# A minibinder for a DUF5318 domain-containing protein from Actinomycetota

Target sequence: MTLSGRSFDPTRPPVSTTGPVVDYSLARRSTLEALRGGRLATTDVCDAHPELMRAGKNIGEEVPAPCPVCSHETLRWVRYVYGDDLKHNSGRVVYPTDWLHELMANYDQFTCYVVEVCTDCAWNHLMRSYVTGRKFAGRPPLRERKQQG

Starting binder: MTKEEFERLFEKLEKKSPKPWTEEEVQELFELYEEVEDELSDRTLDKVFLFMVRYYEAKYKNGDDDEDYNNFPPFFLQMPKWFLKRIFRRRQ

Predicted starting complex, target first:
């Protein structure tokens, strides 16, 4: 494990623990460009659901960057898990952090979604999603797929 | 009246914090919460959220199995429906 900031990204799963990964950074940039260019209004992108806002405020992981819309230091990451194999856990927020490892050990396959939310202005966007679970323990990560908008 | 029942129970549970809460008390709180959610202040909603987070964290750390966790998770610990629609809409 490296401690350099460039190789460490808390939104990324541990190496060898994932199946397919979707990176939303190009879609996020495109959305922000549309906002700055006037093709989107703030109300089009600052529409986080109250439940996402509450998760961000109370259990969100601090993001060391300002909100791309309001510039406040209120940006948080929230992780959710989803999948038929998770049964009643499908759709749940990941908390505590160690619980994700419990799910990966006990369920064959599910997806983790990393969501960015600003707890002040309600900006929100997907950052990354990845497939994981017991089927992926110790496997090399698959190649990242290009996002299709 | 139901809001008053919720507030009395929640105050009782907060005063017991961190322990011991019975599962029956917490289930009753969930049921009342679902009925009065729209009447509660944002500050109270944050307190309830944090209380439930701490309750489920304690259950996890005590080695409780997923059964109670699976059978009755708080709805505000779940991914919002509009978010699911956004995810699945983009994939279709």

All structures and effects described here are computed predictions, and none has been confirmed by experiment.

## Helix 3 and the contacts around it

The first variant is F49I+W82F. Binder Phe49 lies against target Arg54, Ala55, Asn58 and Ile59, while Trp82, in helix 5, covers target Ala48 and His49. Predicted binding is weaker than for the starting baseline, and the binder cannot be placed reliably. Both side chains shrink, so either may leave surface uncovered.

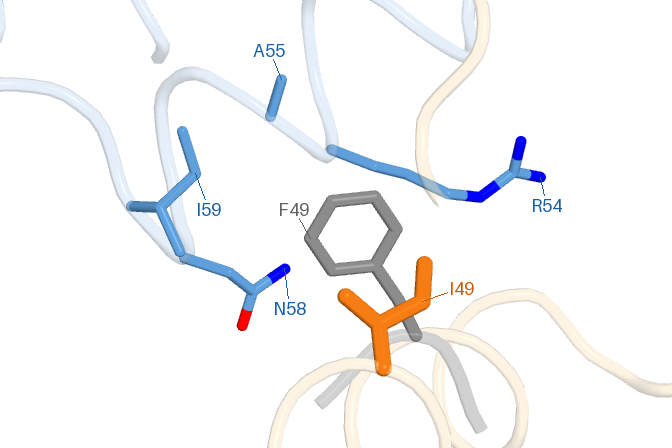
F49I beside target Arg54, Ala55, Asn58 and Ile59, with the old side chain gray, the new one orange and target residues blue. Only one of the repeated predictions is pictured each time, with dashes for its possible hydrogen bonds; the text follows the consensus of the predictions, so the two can differ.

V53R+L77V alters binder Val53, which touches target Ile59 and Tyr95, and loop residue Leu77, which meets target Val93 through both packing and a backbone hydrogen bond. The pair is predicted to destabilize the complex. No trustworthy arrangement emerges, though arginine may be too long for the site, or branched valine awkward in the loop.

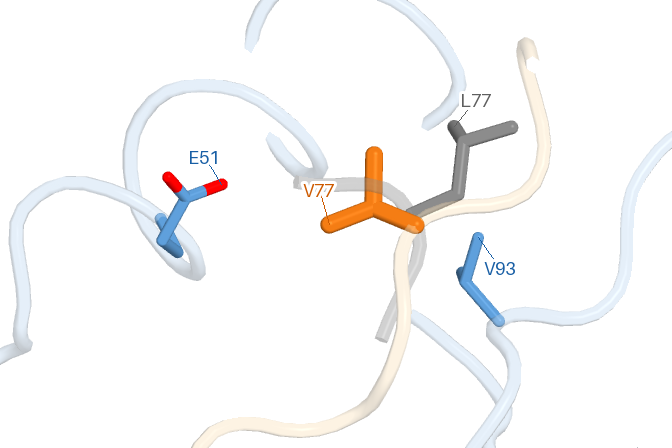
L77V with target Glu51 and Val93.

In D46P+F75L, the binder gives up Asp46, salt-bridged to target Arg54 and Lys57, and Phe75, which grazes target Glu51. This variant is less likely to bind, by the model, and its position is uncertain. Proline removes the charge and tends to disrupt helices, making it the likelier cause.

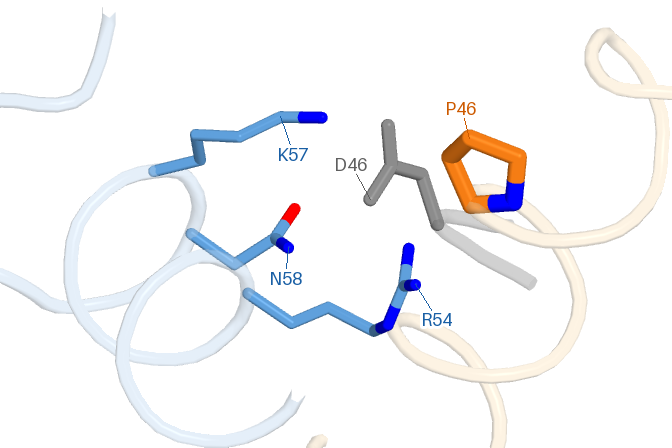
D46P with target Arg54, Lys57 and Asn58, the variant laid onto the earlier design's pose.

L45I+D46N changes the same aspartate along with binder Leu45, which rests against target Arg54. Predicted binding weakens, again without a dependable geometry. Asparagine keeps aspartate's shape but cannot form salt bridges, suggesting that charge matters here, although the isoleucine may contribute.

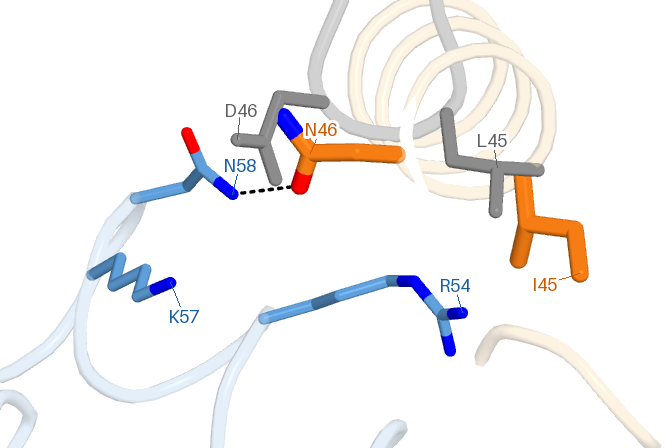
D46N and L45I with target Arg54, Lys57 and Asn58.

## Helix 5 and the preceding loop

P73F+F83Y replaces binder Pro73, next to target Arg92, and Phe83, which contacts target Val115 and Leu126. The combination is predicted to stabilize the complex greatly and becomes the baseline. Phe73 stays against Arg92, while Tyr83 lies against target His49 and Leu52 and hydrogen-bonds to Asn124 and the His49 backbone. The binder shifts, and its Gln78 gains hydrogen bonds to the backbone of target His88 and Ser90, though some contacts elsewhere disappear. The added hydroxyl plausibly anchors the new arrangement, but the substitutions cannot be credited separately.

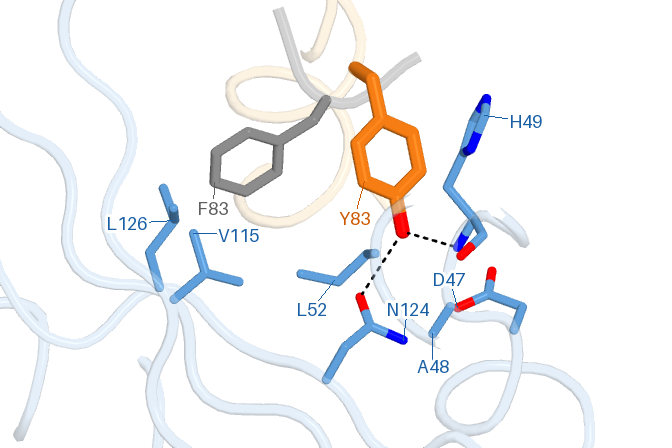
F83Y among target Asp47, Ala48, His49, Leu52, Val115, Asn124 and Leu126.

L45A+F76Y pairs a change at binder Leu45, on target Arg54, with one at loop residue Phe76, now only brushing target Glu51. Predicted binding is much weaker. Tyr76 sits closer to Glu51, but Ala45 hardly reaches Arg54. Binder Asp42 also loses its salt bridge to target Lys57, and binder Arg90 its hydrogen bond to the target Asp44 backbone. Leucine may help seat this end of helix 3.

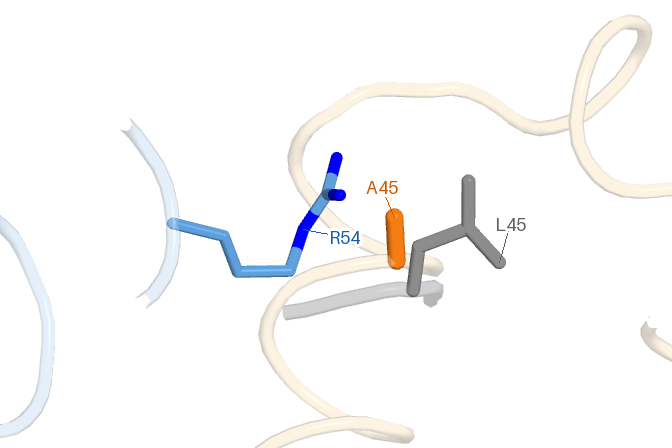
L45A with target Arg54.

## The target surface from Arg92 to Asn106

E57V+K61R+M79L involves binder Glu57, against target Tyr95 and Pro96, and Lys61, which has no lasting partner. Met79 contacts target His49, Glu51, Leu52 and Tyr80, and its backbone bonds to Tyr82 and Gly91. By the model, this variant is more likely to bind, and it is carried forward. Val57 meets target Pro96 and Trp99, Arg61 forms salt bridges with Asp98 and Glu102, and Leu79 keeps the backbone bonds. Binder Tyr60 gains contact with target Leu103 and a hydrogen bond to Asn106. Better matching of both nonpolar and acidic surface may explain the gain.

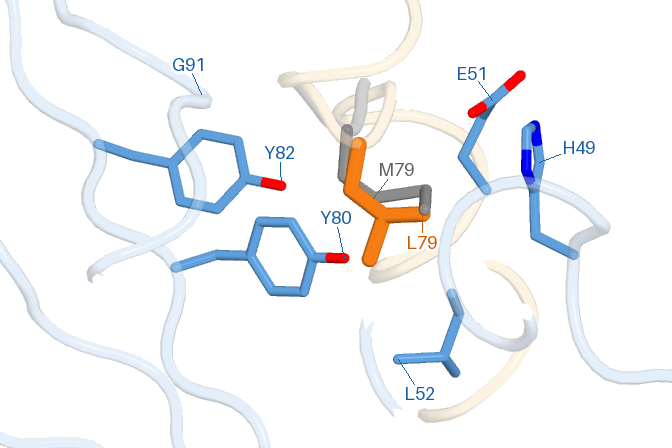
M79L with target His49, Glu51, Leu52, Tyr80, Tyr82 and Gly91.

L45I+Y60L modifies binder Leu45, on target Arg54, and Tyr60, which spans target Trp99, Leu103 and Asn106. A large destabilization of the complex is predicted. Ile45 still touches Arg54, but Leu60 retains only Trp99, and the bridge from binder Asp42 to target Lys57 disappears. Leucine lacks tyrosine's reach and hydroxyl, a likely cost, although L45I has not been tested alone.

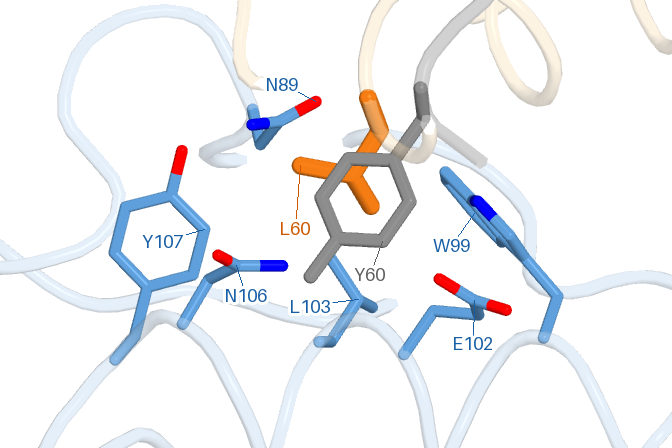
Y60L with target Asn89, Trp99, Glu102, Leu103, Asn106 and Tyr107.

V53L+L77F enlarges binder Val53, beside target Tyr95, and Leu77, whose backbone pairs with target Val93. Predicted binding is weaker. Leu53 reaches Val93 as well as Tyr95, but Phe77 leans on target Arg92 and forfeits the backbone hydrogen bond. That loss may outweigh the contacts gained elsewhere.

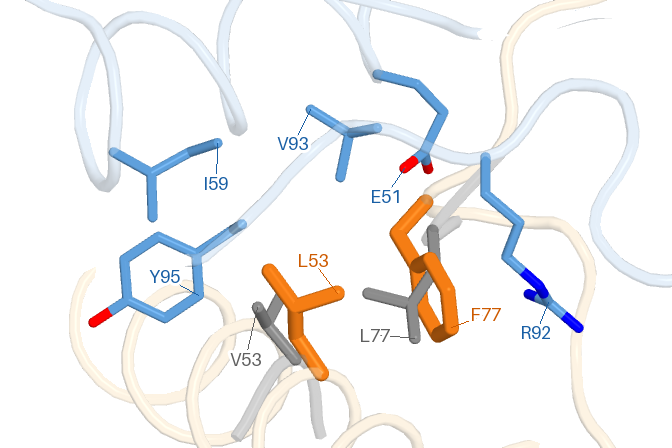
L77F and V53L with target Glu51, Ile59, Arg92, Val93 and Tyr95.

V53N+F88L revisits binder Val53, still on target Tyr95, together with Phe88 of helix 5, against target Tyr24. These substitutions are predicted to stabilize the complex and enter the baseline. Asn53 hydrogen-bonds to target Arg92 and the Tyr95 backbone, Leu88 reaches Leu126 as well as Tyr24, and binder Leu77 settles against target Val93. A short amide seems to suit the polar groups near position 53, though the leucine may share the credit.

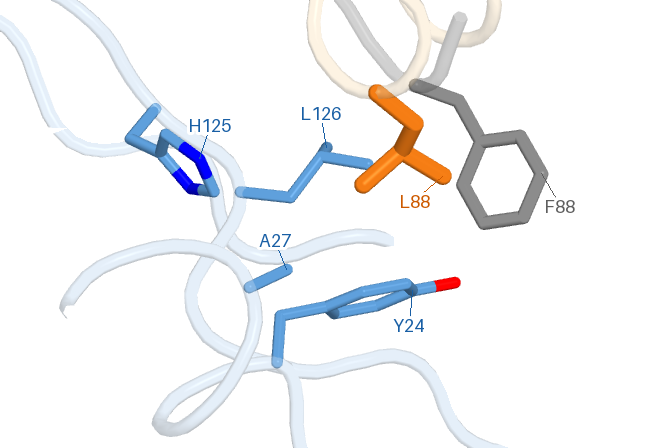
F88L with target Tyr24, Ala27, His125 and Leu126.

## Helix 4 and the flanking helices

F49L+E67P substitutes binder Phe49, on the target patch from Arg54 to Ile59, and Glu67 of helix 4, which makes no stable contact. The model finds this variant far less likely to bind. Leu49 keeps only Arg54, and Pro67 skims target His88. Binder Asp42 lets go of target Lys57, and binder Tyr69 of His88. As with isoleucine earlier, an aliphatic side chain seems a poor replacement for the broad ring.

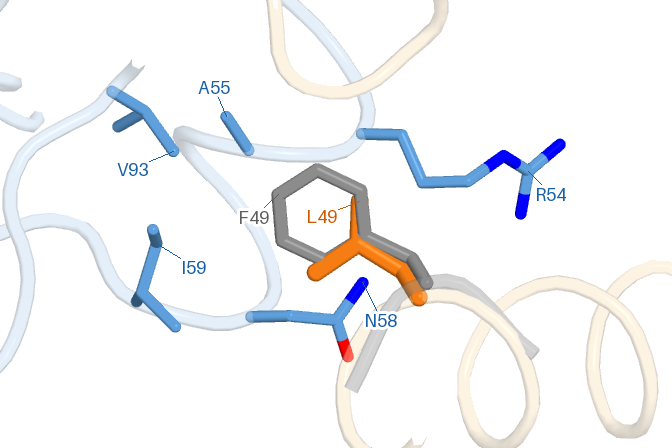
F49L with target Arg54, Ala55, Asn58, Ile59 and Val93.

Y56Q+E67P combines that proline with a change at binder Tyr56, which only just reaches target Arg92. Predicted binding is essentially unchanged, and the baseline stands. Gln56 remains marginal, while Pro67 contacts target Lys87 and bonds through its backbone to His88, perhaps offsetting contacts lost by binder Tyr69 and Tyr83. Tolerance of the proline here points to F49L as the main problem in the previous variant.

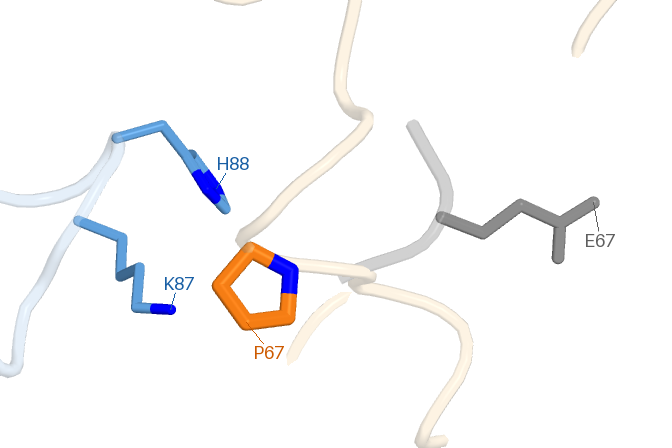
E67P with target Lys87 and His88, the old binder laid onto the new pose.

L45Y+Y83N exchanges binder Leu45, on target Arg54, and Tyr83, which lies against target Ala48, His49 and Leu52 and hydrogen-bonds to His49 and Asn124. The complex is predicted to be strongly destabilized. Asn83 merely touches His49, apparently too short to replace the ring and hydroxyl. Tyr45 maintains contact with Arg54, but binder Asp42 loses its salt bridges, so both sites may be responsible.

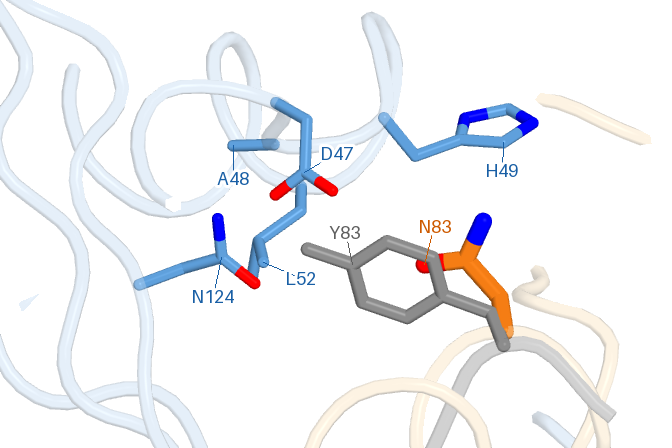
Y83N with target Asp47, Ala48, His49, Leu52 and Asn124.

Y69E+Q92A replaces binder Tyr69, which touches target His88 and hydrogen-bonds to Arg92, and the binder's unengaged terminal Gln92. The variant is about as likely to bind, by the model, and is not adopted. Neither new residue holds a contact, while binder Asn70 takes up His88. Tyr69 therefore appears dispensable.

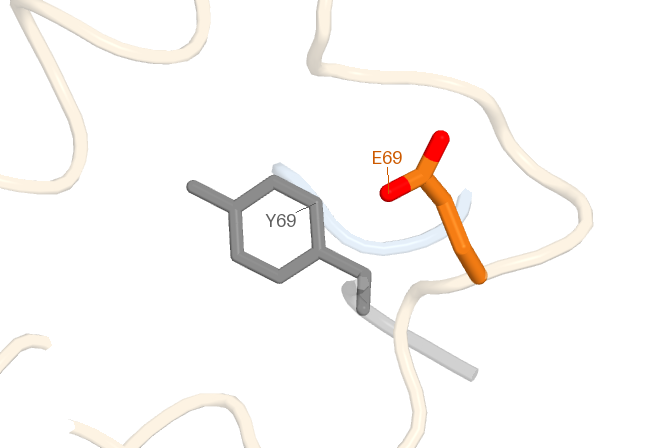
Y69E, the old binder laid onto the new pose, with no target residue close enough to be drawn.

## Around target Arg54, Asn58 and Tyr82

D42G+L45F removes binder Asp42, salt-bridged to target Arg54 and Lys57, and Leu45, which lies on Arg54. Predicted binding falls sharply, and the model cannot settle on a placement. Glycine sacrifices the charge and probably loosens the helix, while phenylalanine may crowd the site.

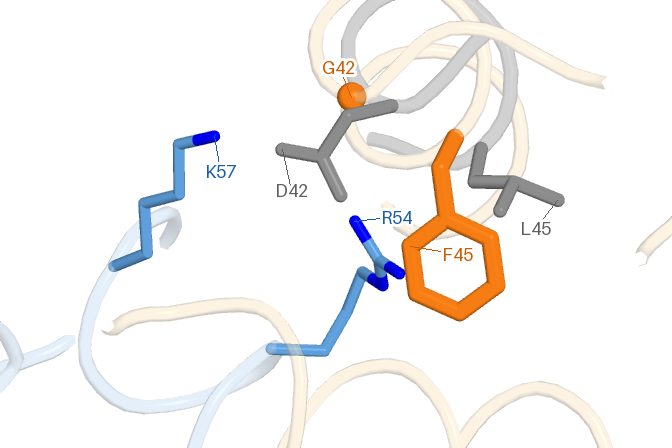
D42G and L45F with target Arg54 and Lys57, the variant laid onto the earlier design's pose.

L45E+K81M changes binder Leu45, on target Arg54, and Lys81, which runs along target Tyr82 and Tyr113. It is predicted to destabilize the complex. Both new residues keep those partners, and Glu45 forms no salt bridge with the arginine. Binder Tyr69 leaves target His88, but that loss was tolerated before, so the contacts do not explain this result.

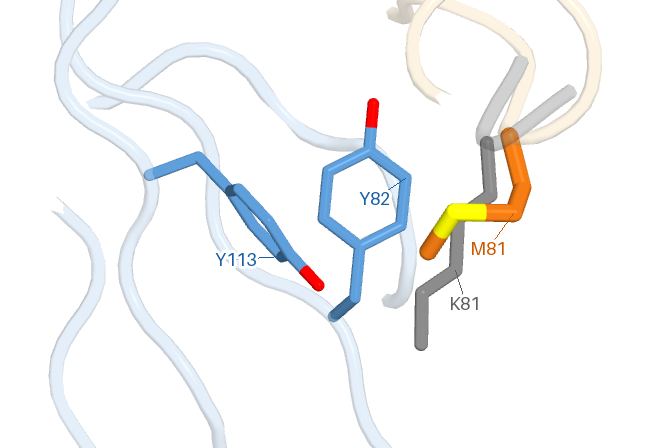
K81M with target Tyr82 and Tyr113.

L50T+N53Q+R61N alters binder Leu50, against target Asn58, Asn53, bonded to target Arg92 and Tyr95, and Arg61, bridged to target Asp98 and Glu102. The variant is much less likely to bind, by the model, and has no reliable position. Lost charge, an overlong amide and threonine's poor fit in helices could each contribute.

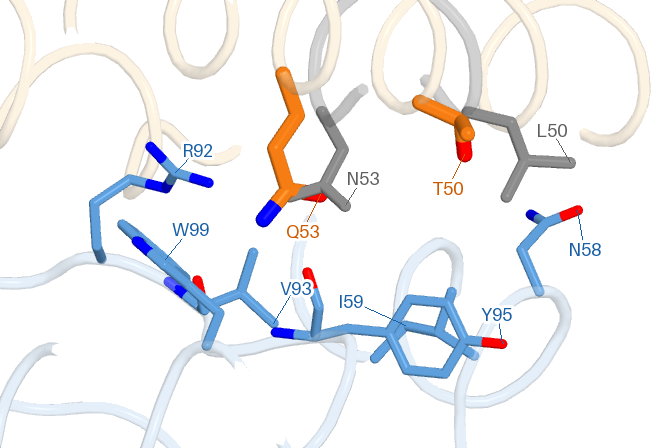
N53Q and L50T with target Asn58, Ile59, Arg92, Val93, Tyr95 and Trp99, the variant laid onto the earlier design's pose.

## What the target asks of a binder

The best design carries V53N+E57V+K61R+P73F+M79L+F83Y+F88L. Its interface is modelled with confidence, and its predicted binding is far stronger than that of the starting binder.

Final binder: MTKEEFERLFEKLEKKSPKPWTEEEVQELFELYEEVEDELSDRTLDKVFLFMNRYYVAKYRNGDDDEDYNNFFPFFLQLPKWYLKRILRRRQ

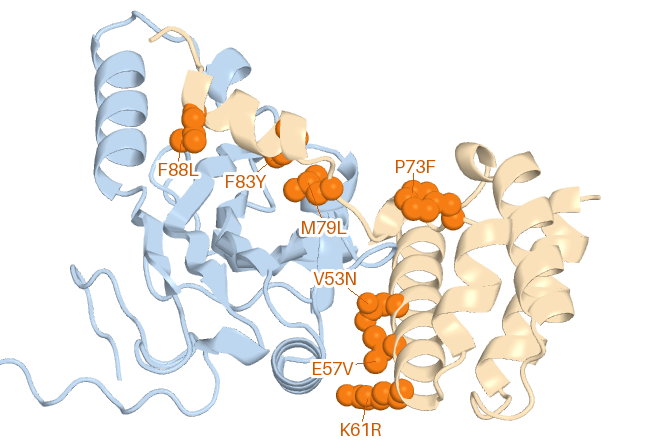
The final complex, with the target pale blue, the binder pale orange and side chains that differ from the start as orange spheres.

Because substitutions came in groups, preferences at single positions remain inferences. Along binder helix 3, the predictions favor aspartates at 42 and 46 facing target Arg54 and Lys57, supported by Leu45 and the ring of Phe49. Farther along, they favor a short amide at 53 for target Arg92 and Tyr95, valine at 57 and tyrosine at 60 against Trp99, and arginine at 61 for Asp98 and Glu102.

In the binder's loop, leucines at 77 and 79 accommodate backbone pairing with target Val93 and Gly91. In helix 5, the predictions favor tyrosine at 83, linking target His49 and Asn124, and leucine at 88 against Tyr24 and Leu126. Binder positions 56, 67, 69 and 92 appear more tolerant. The predictions argue against neutralizing Asp42, Asp46 or Arg61, shrinking the rings at 49, 60 or 83, and replacing Leu77 or Leu45, since every variant that did so has weaker predicted binding.